# Single-residue edits to a nanobody modelled against ribosome-binding factor A

The target was ribosome-binding factor A from the Terrabacteria group.

Target sequence: MSIKTERLANLLVKEISSILMTEIKDEDIKFVTITHLDLSSDLSYAKVYCTVLNDENRDKCIHDLNGAKGFIRSELMKRKLEMRKIPELNFVFDESIDYGNKIEKIIKEIHEND

Starting nanobody, numbered sequentially: EVQLVESGGGLVQPGGSLRLSCVGSGRITSNNSLGWYRQAPGQEPEFLARIYPNGITVYADSVKGRFTISRDLAKSTVYLQMDYLKPEDTAVYYCNAYFRSTSEHAWGQGTQVTVSS

Modelled complex:
């Protein structure tokens, strides 16, 4: 990602986070943190990485976010951002934050190889 | 290959502070997200904090406001500043680097933190 595209991606992270906090009432979505965003160089597409605190509802939360992506994109357009166009959005889980038994297995393997 | 080595653990009184360091050999860059986990005896491992290439940080609720993650990329080092430590913070602490391009994690061997009077 270029420096210009990276700056626009960070702007989108800020603005999407604001929309989730202020315009979305769905309780499944309100615990989501947007961690980063991969923006295509032509600005047509954005992969939006997010976390959830309650791992049991991860898939439902991502599904609900993607069901709301048209509304979120429309709210971005109302903000008149300094971008030549607003990308289509795809919300995905940020796998850099893993929980519970998955991490426990990895830690066991670390110590078994000692 | 990336190897991570934690240090700075030890015994500390409740209310005290510690700063953990994690030094990486090789490929810790501005393109990696870096994190800390811990595991107390008899408990599941717990995510604590992560810092992303763009500077965004995420914290577990159990440590928010008390722990601060930071990095020094020139030294290939990630830090965890731990303030107002409690006995329940007693655990082995592990640092982690995440490589987005391969969806892979690298882990350290852990450093013991004990909070006891």
């Amino acid at each position: 990602m270029s420096i210009k595209t990276e700056r626009l991606a960070n702007l989108l992270v800020k603005e999407i986070s604001s929309i989730l906090m202020t315009e979305i009432k769905d309780e499944d979505i309100k615990f989501v943190t947007i961690t980063h965003l991969d923006l295509s160089s032509d600005l047509s597409y954005a992969k939006v990485y997010c976390t959830v605190l309650n791992d049991e509802n991860r898939d439902k939360c991502i599904h609900d976010l993607n069901g709301a992506k048209g509304f979120i994109r429309s709210e971005l357009m109302k903000r008149k951002l300094e971008m030549r166009k607003i990308p289509e959005l795809n919300f995905v889980f940020d796998e850099s934050i893993d929980y519970g038994n998955k991490i426990e297995k990895i830690i066991k393997e670390i110590h078994e190889n000692d | 290959e990336v190897q991570l080595v934690e240090s700075g653990g030890g015994l500390v009184q409740p209310g005290g502070s510690l700063r953990l360091s994690c030094v990486g050999s090789g490929r810790i860059t501005s393109n990696n997200s870096l994190g800390w986990y811990r595991q107390a005896p008899g408990q599941e491992p717990e995510f604590l904090a992560r810092i992303y290439p763009n500077g965004i940080t995420v914290y577990a609720d159990s440590v928010k406001g008390r722990f601060t993650i930071s990095r020094d990329l020139a030294k290939s080092t990630v830090y965890l500043q731990m303030d107002y430590l409690k006995p329940e913070d007693t655990a082995v602490y592990y640092c982690n680097a995440y490589f987005r391009s391969t969806s892979e994690h690298a882990w350290g061997q852990g450093t013991q933190v004990t909070v006891s009077s």

Every structure described here, and every gain, loss or absence of effect, was estimated by computation rather than measured.

## 1. p.Tyr52Thr

The first step replaced Tyr52 in the binder's CDR2, which lay against target Thr35, His36 and Asp94 and hydrogen-bonded to Asp94 and Ser96. The variant was a poorer predicted binder, so the starting design remained the reference, the best design so far and the basis for the next edit. No reliable pose emerged. Threonine keeps a hydroxyl but probably lacks the reach and broad face of the ring.

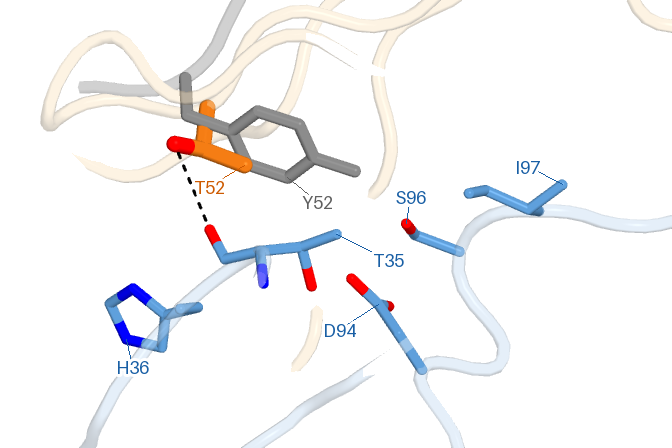
Edit p.Tyr52Thr near target Thr35, His36, Asp94 and Ser96, with the old side chain gray, the new one orange and target residues blue. In every panel, a dashed line is a polar contact in that particular model; only those that persist from model to model count as bonds in the text.

## 2. p.Arg100Tyr

In CDR3, Arg100 rested on target His36, hydrogen-bonded to it and formed a salt bridge with Asp38. Tyrosine here made the nanobody far more likely to bind, by the model, and this variant became the reference.

Tyr100 packed against target His36, Tyr49 and Asp94, with a hydrogen bond to Asp94. Binder Ser33 gained a hydrogen bond to target Ser96, Pro53 met His36, and Asn54 bonded to the Ile34 backbone. Meanwhile, binder Tyr37 lost its bond to the Ser96 backbone, and Tyr52 lost those to Asp94 and Ser96. An aromatic ring with a polar tip apparently suited this patch better than a flexible cation.

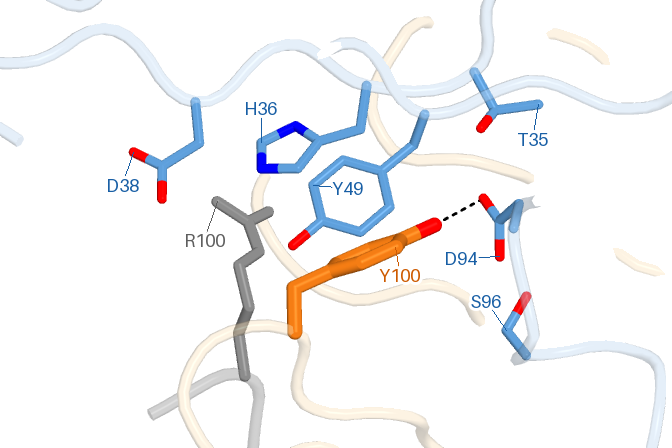
Edit p.Arg100Tyr with target His36, Asp38, Tyr49 and Asp94.

## 3. p.Arg50Asp

This edit reversed the charge of CDR2 Arg50, which leaned on target Ser96 and hydrogen-bonded to its backbone. The change was predicted to be tolerated, without benefit, and was not kept. Asp50 touched target Ile97 instead, binder Tyr37 engaged Asp98 through packing and a backbone hydrogen bond, and binder Asn31 bonded to Glu6. These gains may have offset the cost of placing a carboxylate beside a hydrophobic residue.

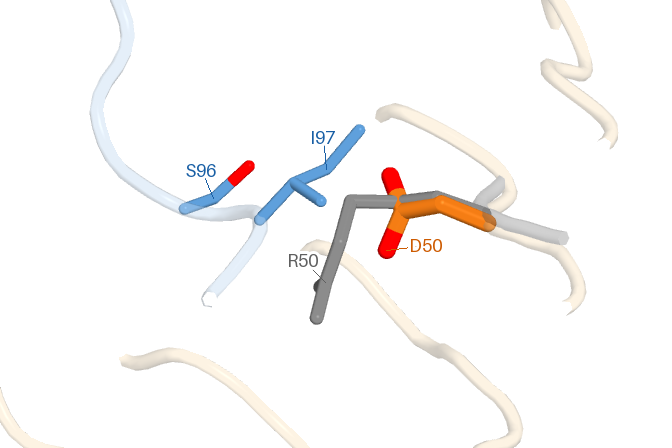
Edit p.Arg50Asp with target Ser96 and Ile97.

## 4. p.Asn31Gly

Asn31 of CDR1, which only grazed target Glu6 and His36, was reduced to glycine. Predicted binding was essentially unchanged, and the reference stood. Gly31 still brushed His36, and the missing side chain had presumably contributed little.

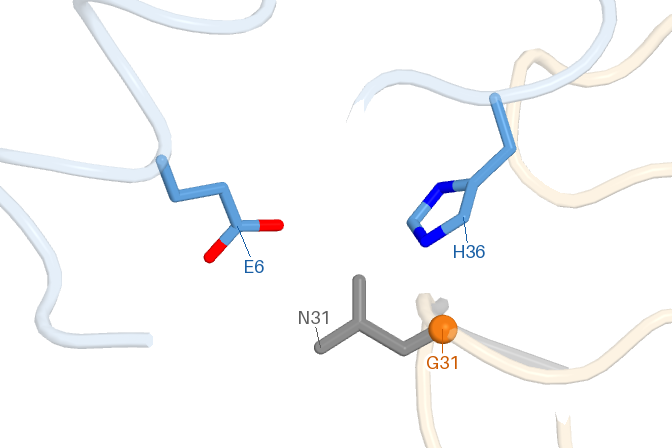
Edit p.Asn31Gly with target Glu6 and His36.

## 5. p.Ser30Arg

The neighbouring Ser30 hydrogen-bonded to Glu6 in a target helix. With arginine in its place, the design performed about as well in silico and was set aside. Despite their opposite charges, Arg30 did not pair with Glu6 or hold any other target contact. Binder Asn31 took over the hydrogen bond, which may explain why nothing was lost overall.

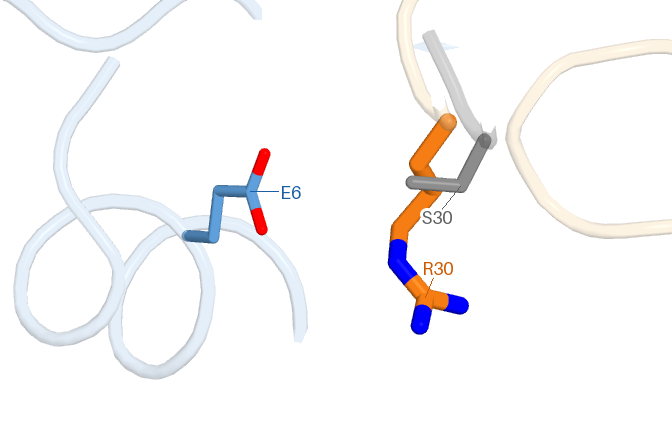
Edit p.Ser30Arg with target Glu6.

## 6. p.Tyr98Ala

Binder Tyr98, in CDR3, sat against target Ser96 and was truncated to alanine. This was predicted to be severely damaging, and the tyrosine was retained. Ala98 scarcely reached Ser96. The penalty was large for so limited a contact, so the ring may also have supported the nanobody's own binding surface.

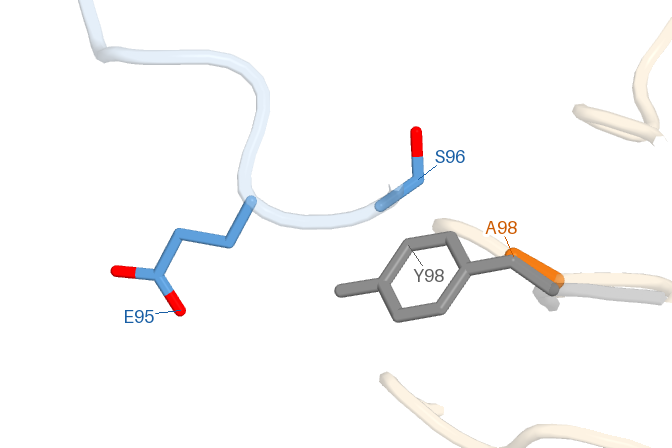
Edit p.Tyr98Ala with target Glu95 and Ser96.

## 7. p.Tyr52Gln

In the reference, binder Tyr52 packed against target Thr35 and Asp94. Substituting glutamine gave a far poorer predicted binder, which was discarded. The complex could not be modelled with confidence. As with threonine, hydrogen-bonding ability seemed no substitute for a flat, rigid ring.

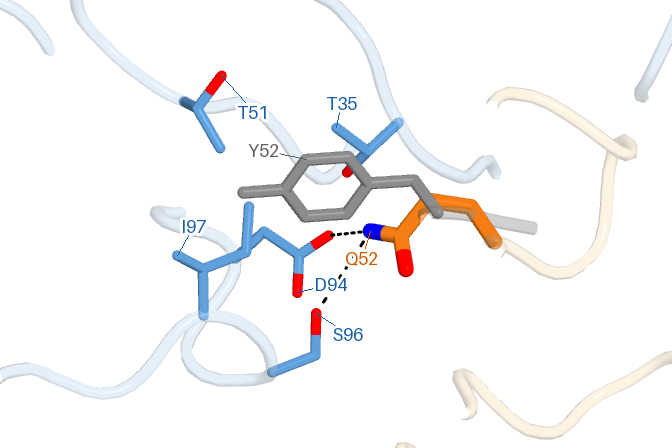
Edit p.Tyr52Gln with target Thr35, Thr51 and Asp94.

## 8. p.Arg50Asn

Binder Arg50, still contacting target Ser96 and bonded to its backbone, was next exchanged for asparagine. The variant outperformed the reference in silico and replaced it, carrying Tyr100 forward.

Asn50 lay against target Ile97. In the framework, Tyr37 gained a hydrogen bond to the target's Asp98 backbone, and Phe47 packed against target Tyr99. The similarly sized aspartate had made some of the same contacts without benefit, which suggested that neutrality mattered beside this acidic loop and its isoleucine.

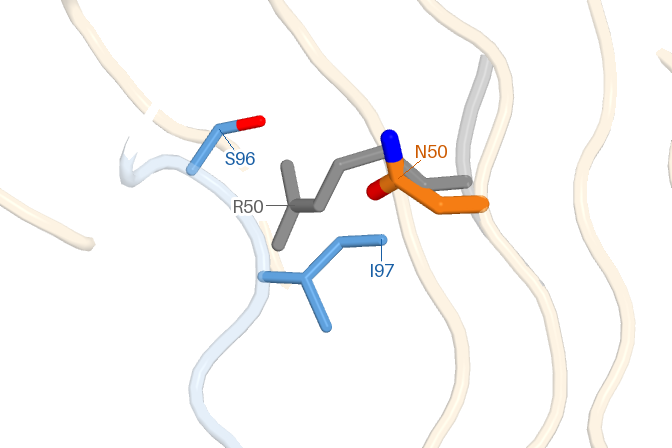
Edit p.Arg50Asn with target Ser96 and Ile97.

## 9. p.Tyr52Ile

Binder Tyr52 now touched target Thr35, Thr51, Asp94 and Ile97, and this step changed it to isoleucine. By the model, the result was much less likely to bind, and the reference was unchanged. The pose was again uncertain. Hydrophobicity alone appeared insufficient, perhaps because a short, branched side chain could not span the target's strands and the adjacent loop.

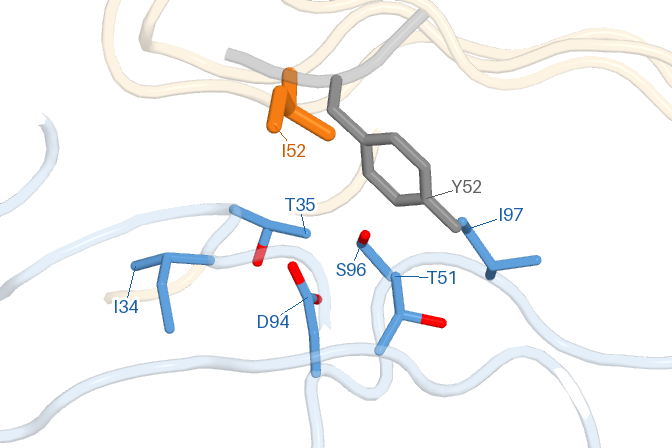
Edit p.Tyr52Ile with target Thr35, Thr51, Asp94 and Ile97.

## 10. p.Asn54Val

Asn54 in CDR2 hydrogen-bonded to the backbone of target Ile34, packed against Thr35 and shared a backbone-to-backbone hydrogen bond with that threonine. Valine was predicted to be advantageous, and joined Asn50 and Tyr100 in a new reference.

Val54 preserved both interactions with Thr35, gave up the bond to Ile34 and reached Val13 in a target helix. The added nonpolar contact probably outweighed the lost bond, and a β-branched residue may also suit pairing along a strand.

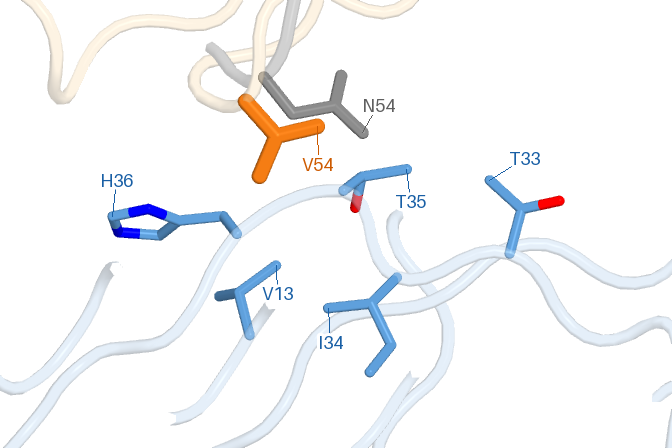
Edit p.Asn54Val with target Val13, Ile34 and Thr35.

## 11. p.His105Gln

CDR3 His105, which rested against target Ser96, was changed to glutamine. The effect was neutral in silico, and histidine stayed. Gln105 made no persistent contact with the target, implying that the original one had been dispensable.

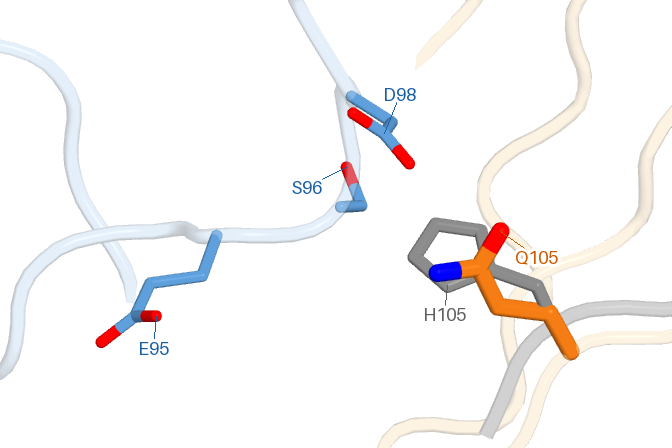
Edit p.His105Gln with target Glu95, Ser96 and Asp98.

## 12. p.Tyr52Arg

Arginine was introduced at binder position 52, where the tyrosine covered target Thr35, Thr51 and Asp94. This variant underperformed in silico and was not adopted.

Arg52 formed a salt bridge with target Asp94, hydrogen-bonded to Ser96 and touched Thr35 and Ile97, while binder Val58 also met Ile97. Contact with Thr51 disappeared, however. Even these plausible polar interactions apparently could not compensate for the shape of the ring.

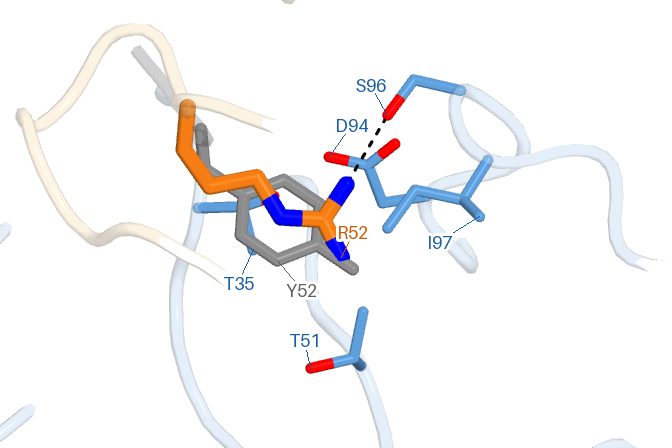
Edit p.Tyr52Arg with target Thr35, Thr51, Asp94, Ser96 and Ile97.

## 13. p.Asn50Tyr

Binder Asn50, in contact with target Ile97, was enlarged to tyrosine. The design was about as likely to bind, by the model, so asparagine was kept. Tyr50 packed against Ser96 and Ile97, and both it and binder His105 hydrogen-bonded to the Ser96 backbone, while binder Ser33 lost its bond to Ser96. The site evidently had room for a large uncharged residue, so small size was unlikely to explain asparagine's advantage over arginine.

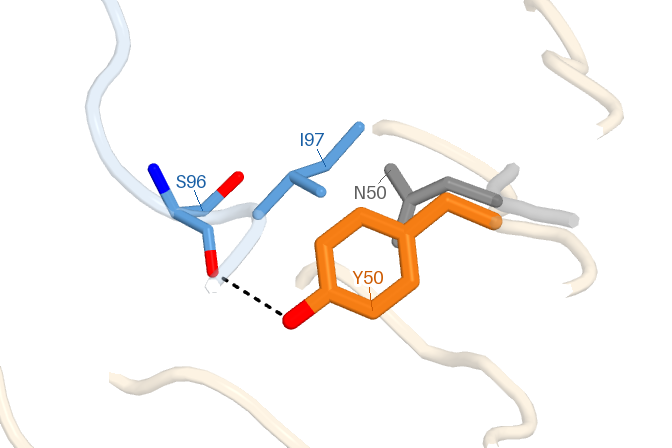
Edit p.Asn50Tyr with target Ser96 and Ile97.

## 14. p.Tyr100Met

Methionine replaced binder Tyr100, which lay against target His36, Tyr49 and Asp94 and hydrogen-bonded to the aspartate. The edit was predicted to be damaging and was dropped. Met100 touched the same residues but made no hydrogen bond, and binder Tyr52 gained a contact with Ser96. The hydroxyl, the aromatic ring or both probably underlay tyrosine's advantage; this edit removed them together.

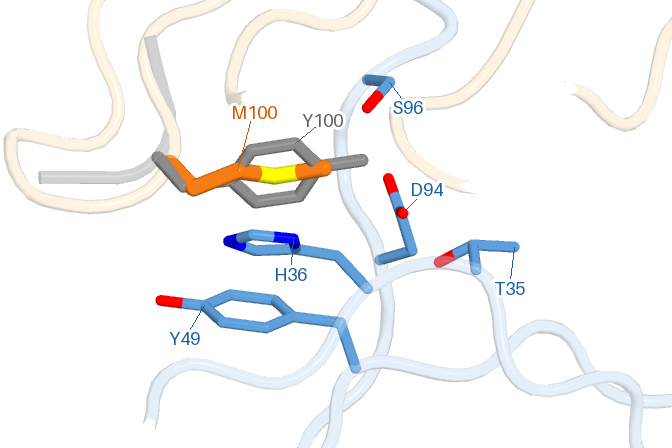
Edit p.Tyr100Met with target His36, Tyr49 and Asp94.

## 15. p.Asn50Lys

This step exchanged binder Asn50, beside target Ile97, for lysine. A poorer predicted binder resulted, and the reference held.

Lys50 retained the Ile97 contact and hydrogen-bonded to Ser96, including its backbone. However, binder Ser33 lost its bond to Ser96, and binder Tyr37 lost both its packing and its backbone bond with target Asp98, though it now touched Tyr99. As with arginine, a long cation here seemed to hinder the framework's fit against the target loop.

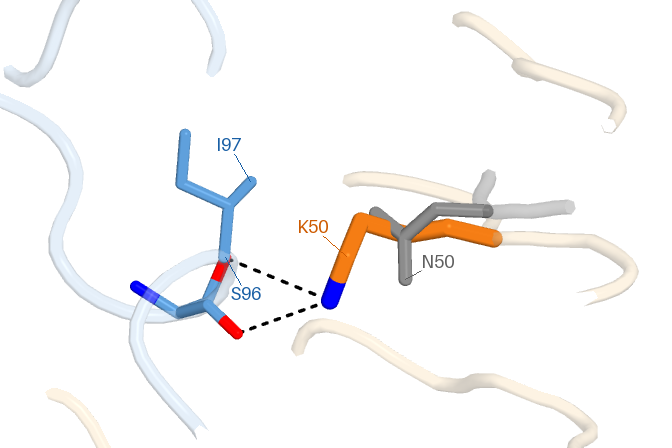
Edit p.Asn50Lys with target Ser96 and Ile97.

## 16. p.Asn50Val

Binder Asn50, with its contact to target Ile97, was replaced by valine. The substitution was predicted to be tolerated but brought no improvement, and was not retained. Val50 also packed against Ile97. Binder Tyr52 met Ser96, Tyr100 hydrogen-bonded to it and His105 bonded to the Glu95 backbone, whereas Phe47 lost contact with target Tyr99. The amide thus appeared unnecessary, consistent with a preference for uncharged side chains.

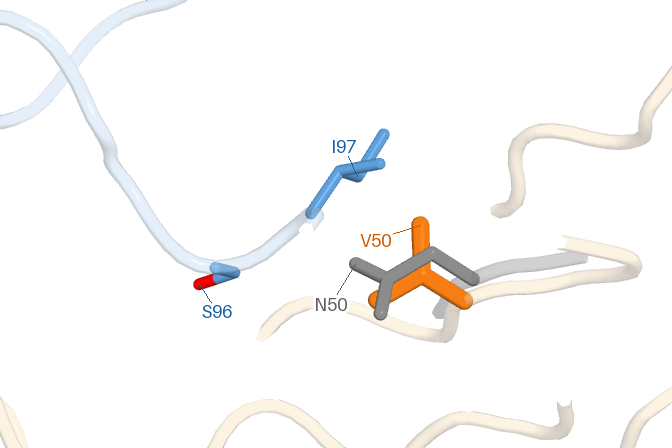
Edit p.Asn50Val with target Ser96 and Ile97.

## The best design and the target's preferences

The best design was the reference established in step 10, combining p.Arg50Asn, p.Asn54Val and p.Arg100Tyr. It was a far better predicted binder than the starting nanobody, and its interface was modelled with confidence.

Final sequence: EVQLVESGGGLVQPGGSLRLSCVGSGRITSNNSLGWYRQAPGQEPEFLANIYPVGITVYADSVKGRFTISRDLAKSTVYLQMDYLKPEDTAVYYCNAYFYSTSEHAWGQGTQVTVSS

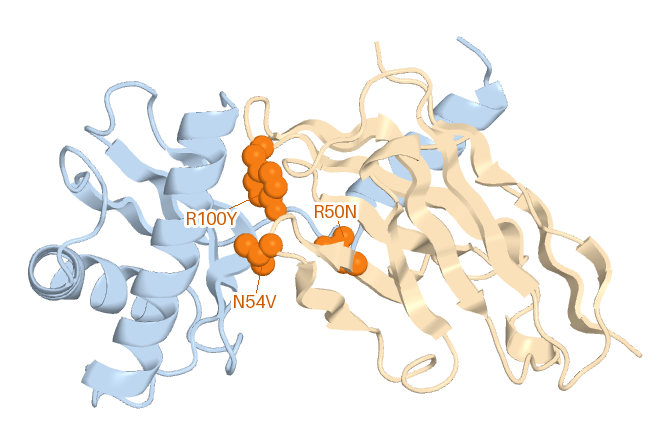
The whole final complex, with the target pale blue, the binder pale orange and side chains that differ from the start shown as orange spheres.

The predictions favoured tyrosines at three binder positions: Tyr52 over target Thr35, Thr51 and Asp94; Tyr98 against Ser96; and Tyr100 against His36 and Tyr49, with a hydrogen bond to Asp94. Every alternative tried at these sites fared worse. Position 54 benefited from a compact nonpolar side chain that reached target Val13 while its backbone paired with Thr35. Position 50, beside target Ile97, did best uncharged, with asparagine, tyrosine and valine performing alike. The edits at positions 30, 31 and 105 made little difference.

The framework supplied much of the remaining modelled interface, although it was never edited and its importance was untested. Binder Tyr37 and Phe47 met the target loop from Ile97 to Tyr99, while Gln39, Pro45, Tyr94, Trp107 and Gln109 lined the helix bearing Ile103, Ile106, Ile107 and Ile110.

Overall, the predictions favoured aromatic and nonpolar fit, supported by well-placed hydrogen bonds. They argued against removing the three tyrosines, and against placing long positive side chains at positions 50, 52 or 100, even where a salt bridge to an acidic target residue could form.